Side-Chain Changes in an Antibody Fv Directed at a Ribonuclease H-like Protein

A surface that mixes opposite charges with nonpolar side chains and exposed backbone poses a difficult chemical problem, since a binder must cover the nonpolar groups while compensating the polar ones for the water they lose. The site considered here, on a 14.7 kDa ribonuclease H-like protein, is such a surface, built from helix, loop and strand.

Target sequence: MSKIISYSDGASRGNPGKAAIGIVLVGENKKTLREHSQTIGIATNNQAEYRAIIKALELAQDYTDDVECFLDSELIVKQLNREYKTKNLKLRELQRVVRQKEETFIRVTYKHVRRINPFIQRADELANLALDAL

Starting antibody Fv: VH: EVKLVESGGGLVKPGGSLKLSCAASGFSLIQYYMSWVRQTADKRLEWVASINQDGNTYYSGSVKGRFTISRDIARNILYLQMSSLRSEDTAMYYCARGGTGVKILDYWGQGTLVTVSA VL: DVVVTQTPLSLPVSLGDQASISCRSSQSLLSSNGVTRLEWYLQKPGQSPKLLIYKVSNRYSGVPDRFSGSGSGTDFTLKISRVEAEDLGVYYCFQSLTPPLTFGGGTKLEIK

In silico complex, binder last:
């Protein structure tokens, strides 16, 4: 199976506040394969970012066994890459779910991307559109 | 580019010890399930040991208690400490990179030969 | 321990033939998350083993589509629809479900 690129963003209006996630799955040819948005109730910004990754992996397993995940959160990327310890109990619970979702893939990688990236901007837009519809 | 280079093999007498090294480049060891696999002269492959991303280790029954897999994350080196070596441990020893989820072995080094002979 | 058994041990073929290699495990390789953990490797002469197939039927990157894997539970098959000279070597099945991880005994694919 071909490698797929995932761009995800979690948004919260307040920290914690009303939150949503946006996901864009892109093929190696840079063609968008899937877009997804969804509200997730009340969450902190970091919780929303983790929830976005969990959903991104759920969607990606229908397309690939090899996924590269891009996020605009350097903290979350470093936690997922085991460069930082995750001390917050709620985030550790969410990270455990991420690790469970990883088990069906042969490879899952996490990289930081700056907000100027157009696919991460689209993921942010999707999350905000979901919040605006409330 | 992913690259794995094993070293530290050689000739050793029964009961002796060797420490094998695998220098990895193109990826970080902490991100991947890493394994040692050996191949005897009859071309049979035997999984020897693995270390997962969280540092949990697993061993084949034939080496448990005698071999120790470990890693130096800062230097990106995987190790296999072999003790109480036996003639049946004679083999080509490969370092192999696993997946992050499914325990495939997608990149293999060239191997380092260990010969255990009186 | 999970034992995986390959047949045949030697498979002489002519170029262009279809080849079929069987792998049988002593217990189901289906994990609790629904993934069946059976892989196929090829070792060409003078080289290290290379991954061909994972999750029973998924071709690894760069593997030609003339290679196909199938099976479920305990019975698995690797097929080569049209053997080419570059396909010669020793094929191994591998169970990656539970330690100790185990290889089959190998099948040497060789020219008649």
């Amino acid at each position: 199976m071909s490698k797929i690129i995932s761009y995800s963003d979690g948004a919260s209006r307040g920290n914690p506040g009303k939150a949503a996630i946006g996901i864009v799955l892109v093929g190696e040819n840079k063609k968008t394969l899937r877009e997804h948005s969804q509200t997730i109730g009340i969450a902190t910004n970091n919780q929303a970012e983790y929830r976005a990754i969990i959903k991104a992996l759920e969607l990606a397993q229908d397309y690939t066994d090899d996924v590269e995940c891009f996020l605009d959160s350097e903290l979350i990327v470093k936690q997922l890459n085991r460069e930082y310890k995750t001390k917050n109990l709620k985030l550790r619970e969410l990270q455990r779910v991420v690790r469970q979702k990883e088990e069906t893939f042969i490879r899952v990688t996490y990289k930081h991307v700056r907000r100027i990236n157009p696919f991460i901007q689209r993921a942010d837009e999707l999350a905000n559109l979901a919040l605006d519809a409330l | 580019e992913v690259k794995l280079v094993e070293s530290g093999g050689g000739l050793v007498k029964p009961g002796g010890s060797l420490k094998l090294s695998c220098a990895a480049s193109g990826f970080s060891l902490i991100q991947y399930y890493m394994s040692w696999v050996r191949q005897t002269a009859d071309k049979r492959l035997e999984w020897v040991a693995s270390i997962n991303q969280d540092g949990n280790t697993y061993y084949s029954g034939s080496v448990k208690g005698r071999f120790t897999i470990s890693r130096d994350i800062a230097r990106n080196i995987l190790y296999l400490q072999m003790s109480s070596l036996r003639s049946e441990d004679t083999a080509m020893y490969y370092c192999a990179r696993g997946g992050t989820g499914v325990k495939i072995l997608d990149y293999w080094g060239q191997g380092t030969l260990v010969t255990v002979s009186a | 321990d999970v034992v995986v058994t390959q047949t045949p041990l030697s498979l002489p073929v002519s170029l262009g033939d279809q080849a079929s290699i069987s792998c049988r495990s002593s217990q189901s390789l289906l994990s609790s998350n629904g993934v069946t953990r059976l892989e196929w490797y090829l070792q060409k002469p003078g080289q290290s083993p290379k991954l061909l197939i994972y999750k029973v039927s998924n071709r690894y990157s760069g593997v030609p589509d003339r290679f196909s894997g199938s099976g479920s539970g305990t019975d698995f098959t690797l097929k080569i629809s049209r053997v080419e000279a570059e396909d010669l070597g020793v094929y191994y099945c591998f169970q990656s479900l539970t330690p100790p991880l185990t290889f089959g005994g190998g099948t040497k694919l060789e020219i008649k």

All structures are computed, and each effect reflects how a predicted interface is rated rather than any measurement. Numbering is sequential along each chain.

At the outset, CDR-H3 hydrogen-bonds to the target backbone at Phe105, Ile106 and Val108. Heavy-chain Asp54 and Asp106 pair with target Arg82 and Arg107, respectively, and light-chain Lys55 with target Asp65. Each design is made from and compared with the reference, the best design so far, which is initially the starting Fv.

(1) Heavy-chain Val102Ser, in CDR-H3, leaves predicted affinity essentially unchanged. Valine rests against target Phe105 and Ile106 and shares a backbone hydrogen bond with the former, whereas serine only grazes them. New hydrogen bonds from light-chain Asn33 and Arg37 to target Glu103 may compensate. The reference is retained.

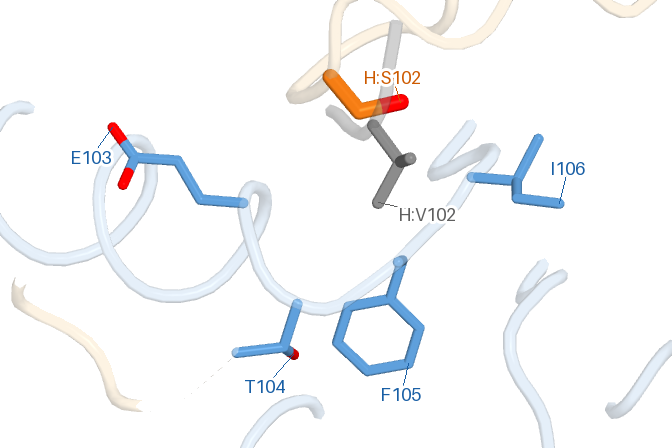
Heavy-chain Val102Ser, with the old side chain in gray, the new in orange, and target Glu103 to Ile106 in blue. Here and below, any dashes link polar atoms that lie close in one sampled model; the text goes by what most predictions agree on, which may be fewer bonds.

(2) Heavy-chain Gly101Tyr and Asp106Asn in CDR-H3, with light-chain Lys55Trp in CDR-L2, produce a large predicted loss and are discarded. The tyrosine reaches target Arg82, Arg99 and Glu102, and the tryptophan lies across target Thr104 to Ile106, but the salt bridges to target Arg107 and Asp65 disappear. Added packing may not repay the lost charge pairs, although no single change can be blamed.

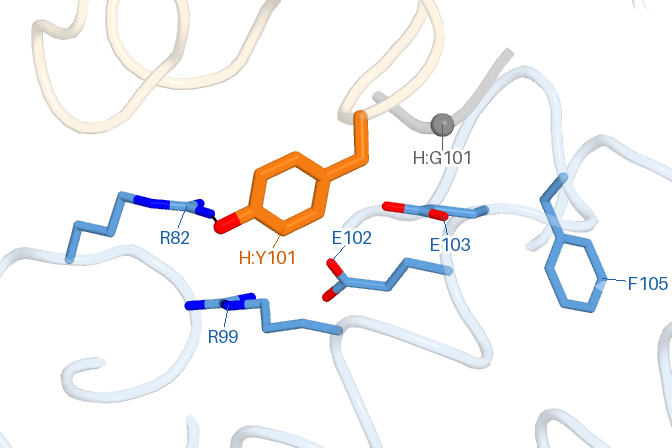
Heavy-chain Gly101Tyr with target Arg82, Arg99, Glu102, Glu103 and Phe105.

(3) With light-chain Pro100Leu, in CDR-L3, predicted affinity increases, and this design becomes the reference. Neither residue contacts the target consistently, and light-chain Asn58 loses its hydrogen bond to target Asp65, so the contacts do not explain the gain. Removing proline's backbone constraint may act indirectly.

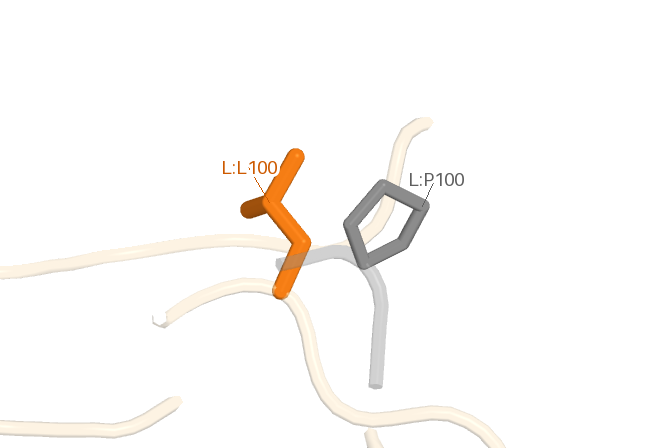
Light-chain Pro100Leu, with no target residue near enough to be drawn.

(4) Light-chain Val35Phe, in CDR-L1, is computed to be strongly unfavorable and is not kept. Both side chains meet target Thr104, but heavy-chain Val102 loses its backbone bond to target Phe105, and light-chain Lys55 its packing against target Asp65. The larger ring plausibly displaces the neighboring loops.

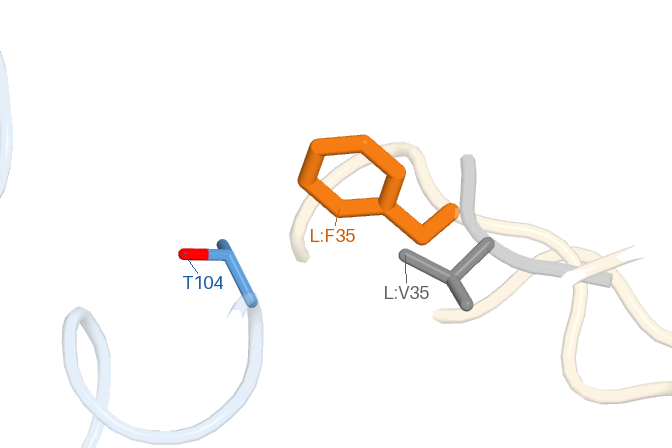
Light-chain Val35Phe beside target Thr104.

(5) The design with heavy-chain Gln53Leu, in CDR-H2, is predicted to bind much worse, so the reference stands. Leucine, like glutamine, lies against target Arg82, but heavy-chain Ile30 no longer does. Heavy-chain Val102 also loses its backbone bond, and light-chain Val35 leaves target Thr104. A branched hydrocarbon may suit this charged neighborhood less well than an amide, shifting the whole interface.

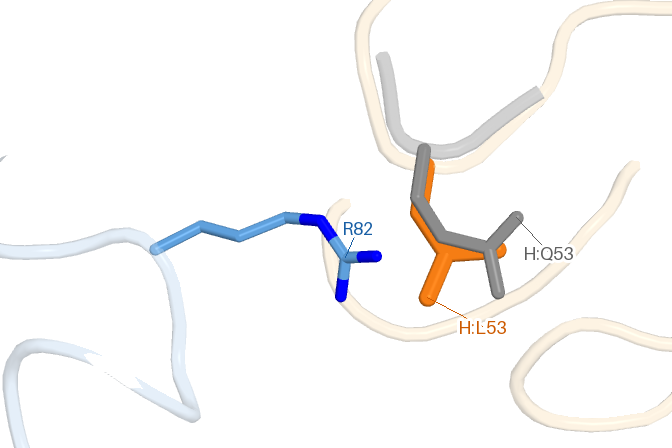
Heavy-chain Gln53Leu beside target Arg82.

(6) Heavy-chain Gly101Tyr, now joined by light-chain Lys55Ile and Arg59Tyr in CDR-L2, is predicted to be severely damaging and is rejected. The antibody cannot be placed reliably, so its new contacts are unknown. Isoleucine cannot reproduce the lysine's salt bridge to target Asp65 or its hydrogen bond to the target Thr104 backbone, which may contribute.

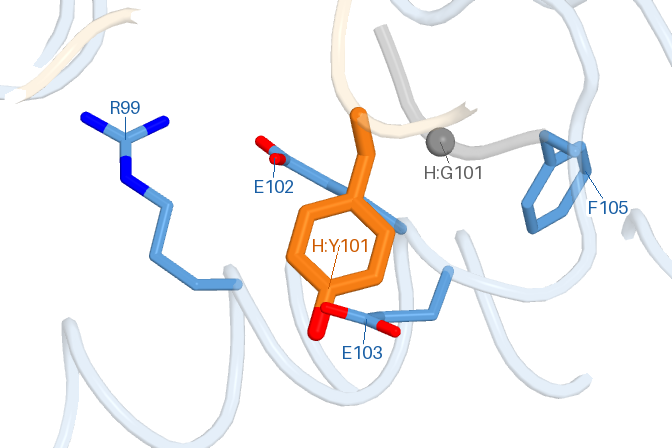
Heavy-chain Gly101Tyr, superimposed on the earlier design's pose, with target Arg99, Glu102, Glu103 and Phe105.

(7) Light-chain Arg37Tyr, in CDR-L1, brings a predicted gain and enters the reference. A salt bridge to target Glu103 gives way to a hydrogen bond with that residue's backbone. A rigid, polar ring may fit here better than a flexible chain.

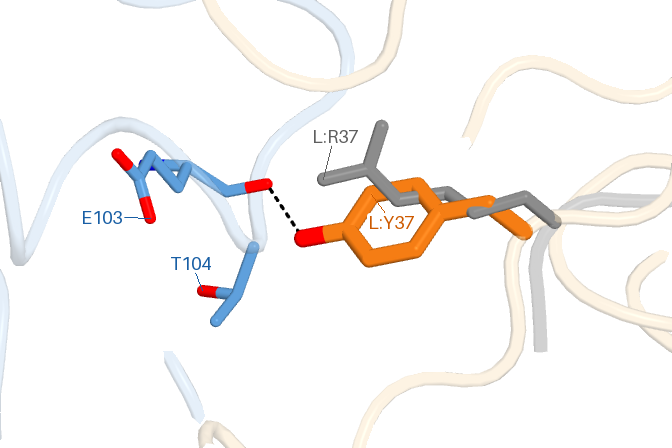
Light-chain Arg37Tyr with target Glu103 and Thr104.

(8) Heavy-chain Asn52Ser (CDR-H2) with light-chain Ser31Asn (CDR-L1) and Asn58Arg (CDR-L2) is computed to be favorable, and all three are carried forward. The first two positions make no persistent target contact before or after. Where asparagine only brushes target Asp65, arginine forms a salt bridge and lies against both it and target Met1. Light-chain Asn33 and Lys55 also gain packing. The arginine is a plausible cause, but this design does not isolate it.

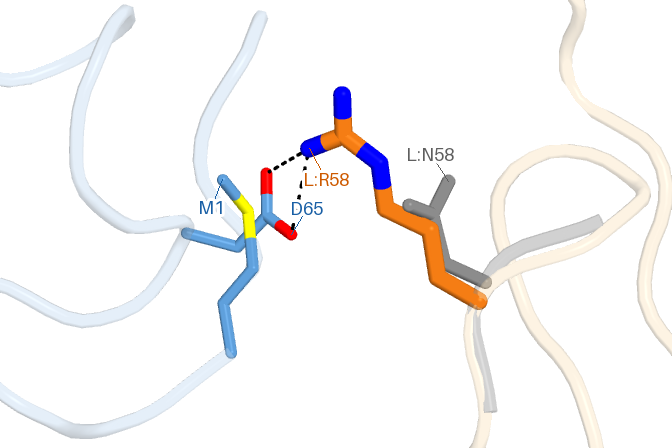
Light-chain Asn58Arg with target Met1 and Asp65.

(9) Light-chain Tyr37His is predicted to be tolerated, with no clear change, and tyrosine stays in the reference. The hydrogen bond to the target Glu103 backbone is lost, while light-chain Tyr60 gains one to target Arg107. Either the new bond compensates or the old one matters little.

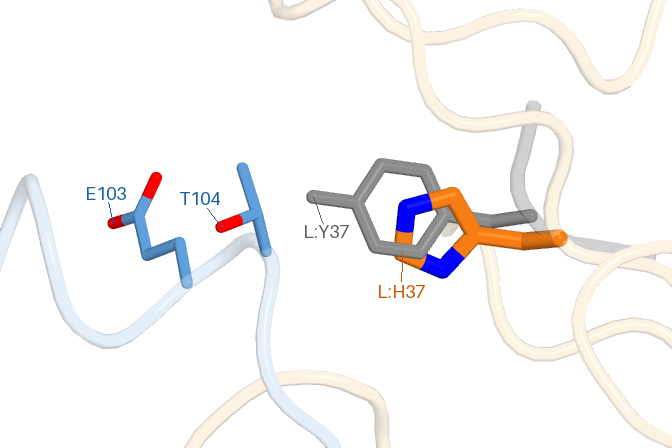
Light-chain Tyr37His near target Glu103 and Thr104.

(10) When heavy-chain Gly99Ala and Val102Gly, in CDR-H3, accompany light-chain Arg59Tyr, predicted affinity decreases sharply, and the reference holds. Alanine gains contact with target Ile106, but glycine gives up valine's cover of target Thr104 to Ile106 and its backbone bond. Light-chain position 59 stays at the fringe of target Met1. Since serine is tolerated at heavy-chain position 102 in an earlier background, lost packing may not be the whole explanation, and glycine's flexibility or the other changes could contribute.

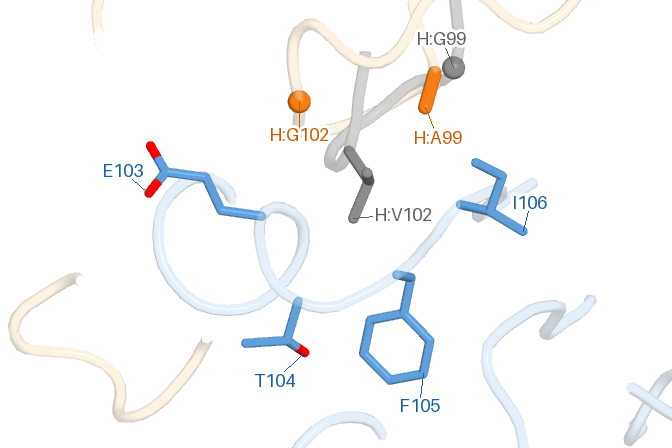
Heavy-chain Val102Gly and Gly99Ala with target Glu103 to Ile106.

(11) Light-chain Tyr37Met causes a large predicted loss and is dropped. Like histidine, methionine lacks the bond to target Glu103, so that alone cannot explain the result. Here heavy-chain Gly101 also loses a backbone bond to target Phe105, and light-chain Arg58 leaves target Met1, suggesting that a ring helps to position the surrounding loops.

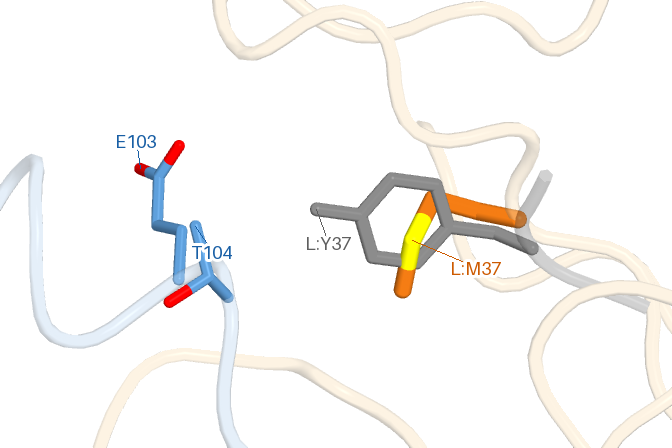
Light-chain Tyr37Met with target Glu103 and Thr104.

(12) The combination of heavy-chain Asp54Tyr, in CDR-H2, with light-chain Tyr37Phe and Arg58Asn is predicted to bind far worse and is set aside. The new tyrosine touches and hydrogen-bonds to target Arg82 in place of a salt bridge. Phenylalanine has no hydroxyl for target Glu103, and asparagine surrenders a salt bridge to target Asp65. The costs of these changes cannot be separated.

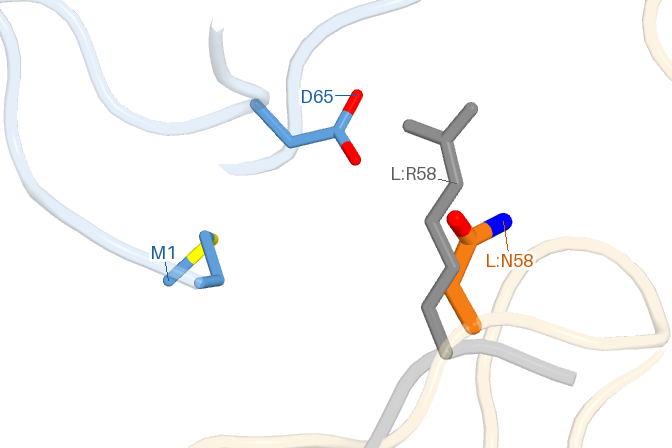
Light-chain Arg58Asn with target Met1 and Asp65.

(13) Heavy-chain Gly99Arg is computed to be unfavorable, and glycine remains. Glycine scarcely reaches target Ile106, whereas arginine leans on it and bonds to its backbone. However, heavy-chain Thr100 loses its own backbone bond to that residue, and the new positive charge sits near target Arg107. Repulsion and disturbed pairing probably outweigh the added contact.

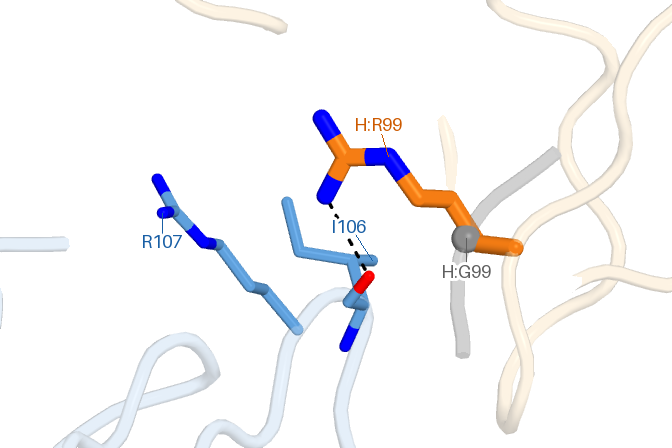
Heavy-chain Gly99Arg with target Ile106 and Arg107.

(14) Heavy-chain Asp54Pro is computed to be roughly neutral and is not adopted. Proline hardly meets target Arg82, and aspartate's salt bridge is gone. That pair seems to contribute little, perhaps because desolvation offsets its attraction.

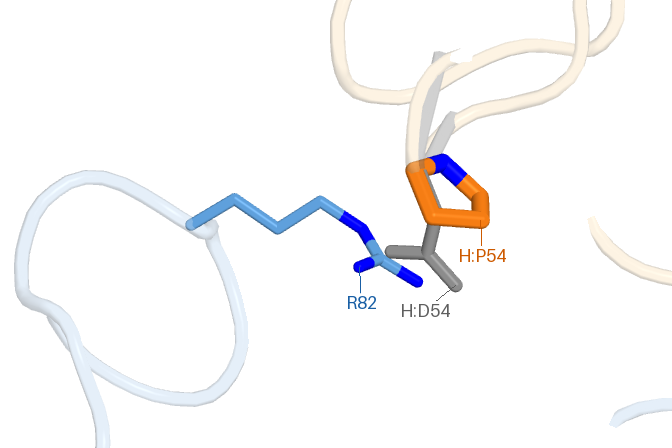
Heavy-chain Asp54Pro beside target Arg82.

(15) With heavy-chain Thr100Leu and Val102Met in CDR-H3, plus light-chain Arg58His, predicted affinity decreases, leaving the reference in place. Leucine bonds to the backbone of target Val108 but lacks threonine's bond to target Ile106. Methionine keeps most of valine's contacts, although heavy-chain Gly101 loses its bond to target Phe105. Histidine offers target Asp65 a hydrogen bond instead of a salt bridge. Poorer backbone pairing and lost charge may both contribute.

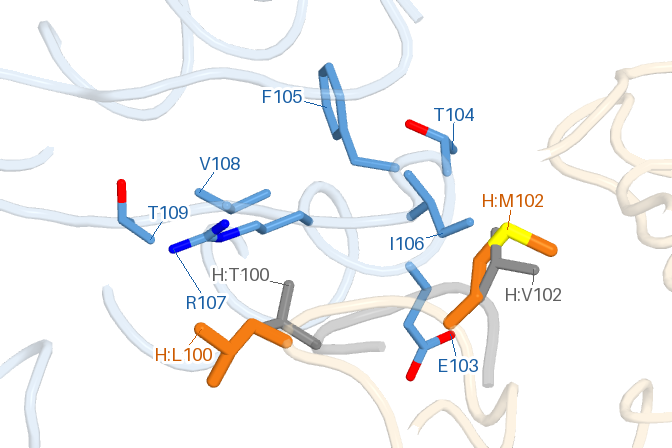
Heavy-chain Val102Met and Thr100Leu with target Glu103 to Thr109.

The best design overall is design 8, which carries heavy-chain Asn52Ser and light-chain Ser31Asn, Arg37Tyr, Asn58Arg and Pro100Leu. It is predicted to bind far better than the starting Fv, with a confidently modelled interface.

Final sequence: VH: EVKLVESGGGLVKPGGSLKLSCAASGFSLIQYYMSWVRQTADKRLEWVASISQDGNTYYSGSVKGRFTISRDIARNILYLQMSSLRSEDTAMYYCARGGTGVKILDYWGQGTLVTVSA VL: DVVVTQTPLSLPVSLGDQASISCRSSQSLLNSNGVTYLEWYLQKPGQSPKLLIYKVSRRYSGVPDRFSGSGSGTDFTLKISRVEAEDLGVYYCFQSLTPLLTFGGGTKLEIK

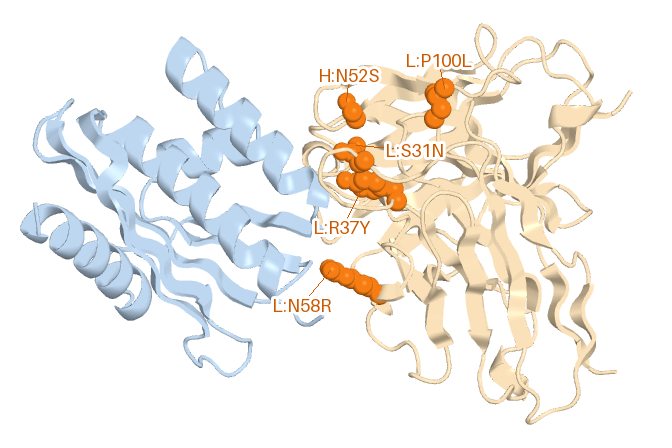
The final complex, with the target in pale blue, the antibody in pale orange, and side chains that differ from the start as orange spheres.

The predictions favor a binder whose CDR-H3 pairs with the target backbone from Phe105 to Val108, using compact residues: heavy-chain Gly99, Thr100, Gly101 and Val102, with serine tolerated at the last position in the starting Fv. Around this core, heavy-chain Ile104 and light-chain Tyr54 and Tyr60 cover target Ile106, although their importance is untested. Light-chain Lys55 and Arg58 facing target Asp65, and heavy-chain Asp106 facing target Arg107, appear preferred, on evidence from combined changes only. The charge at heavy-chain position 54 seems dispensable.

Single changes favor a polar ring at light-chain position 37, leucine over proline at light-chain position 100, and glutamine over leucine at heavy-chain position 53. The predictions argue against a bulky ring at light-chain position 35, added positive charge beside target Arg107, and larger side chains that gain contact at the expense of backbone pairing.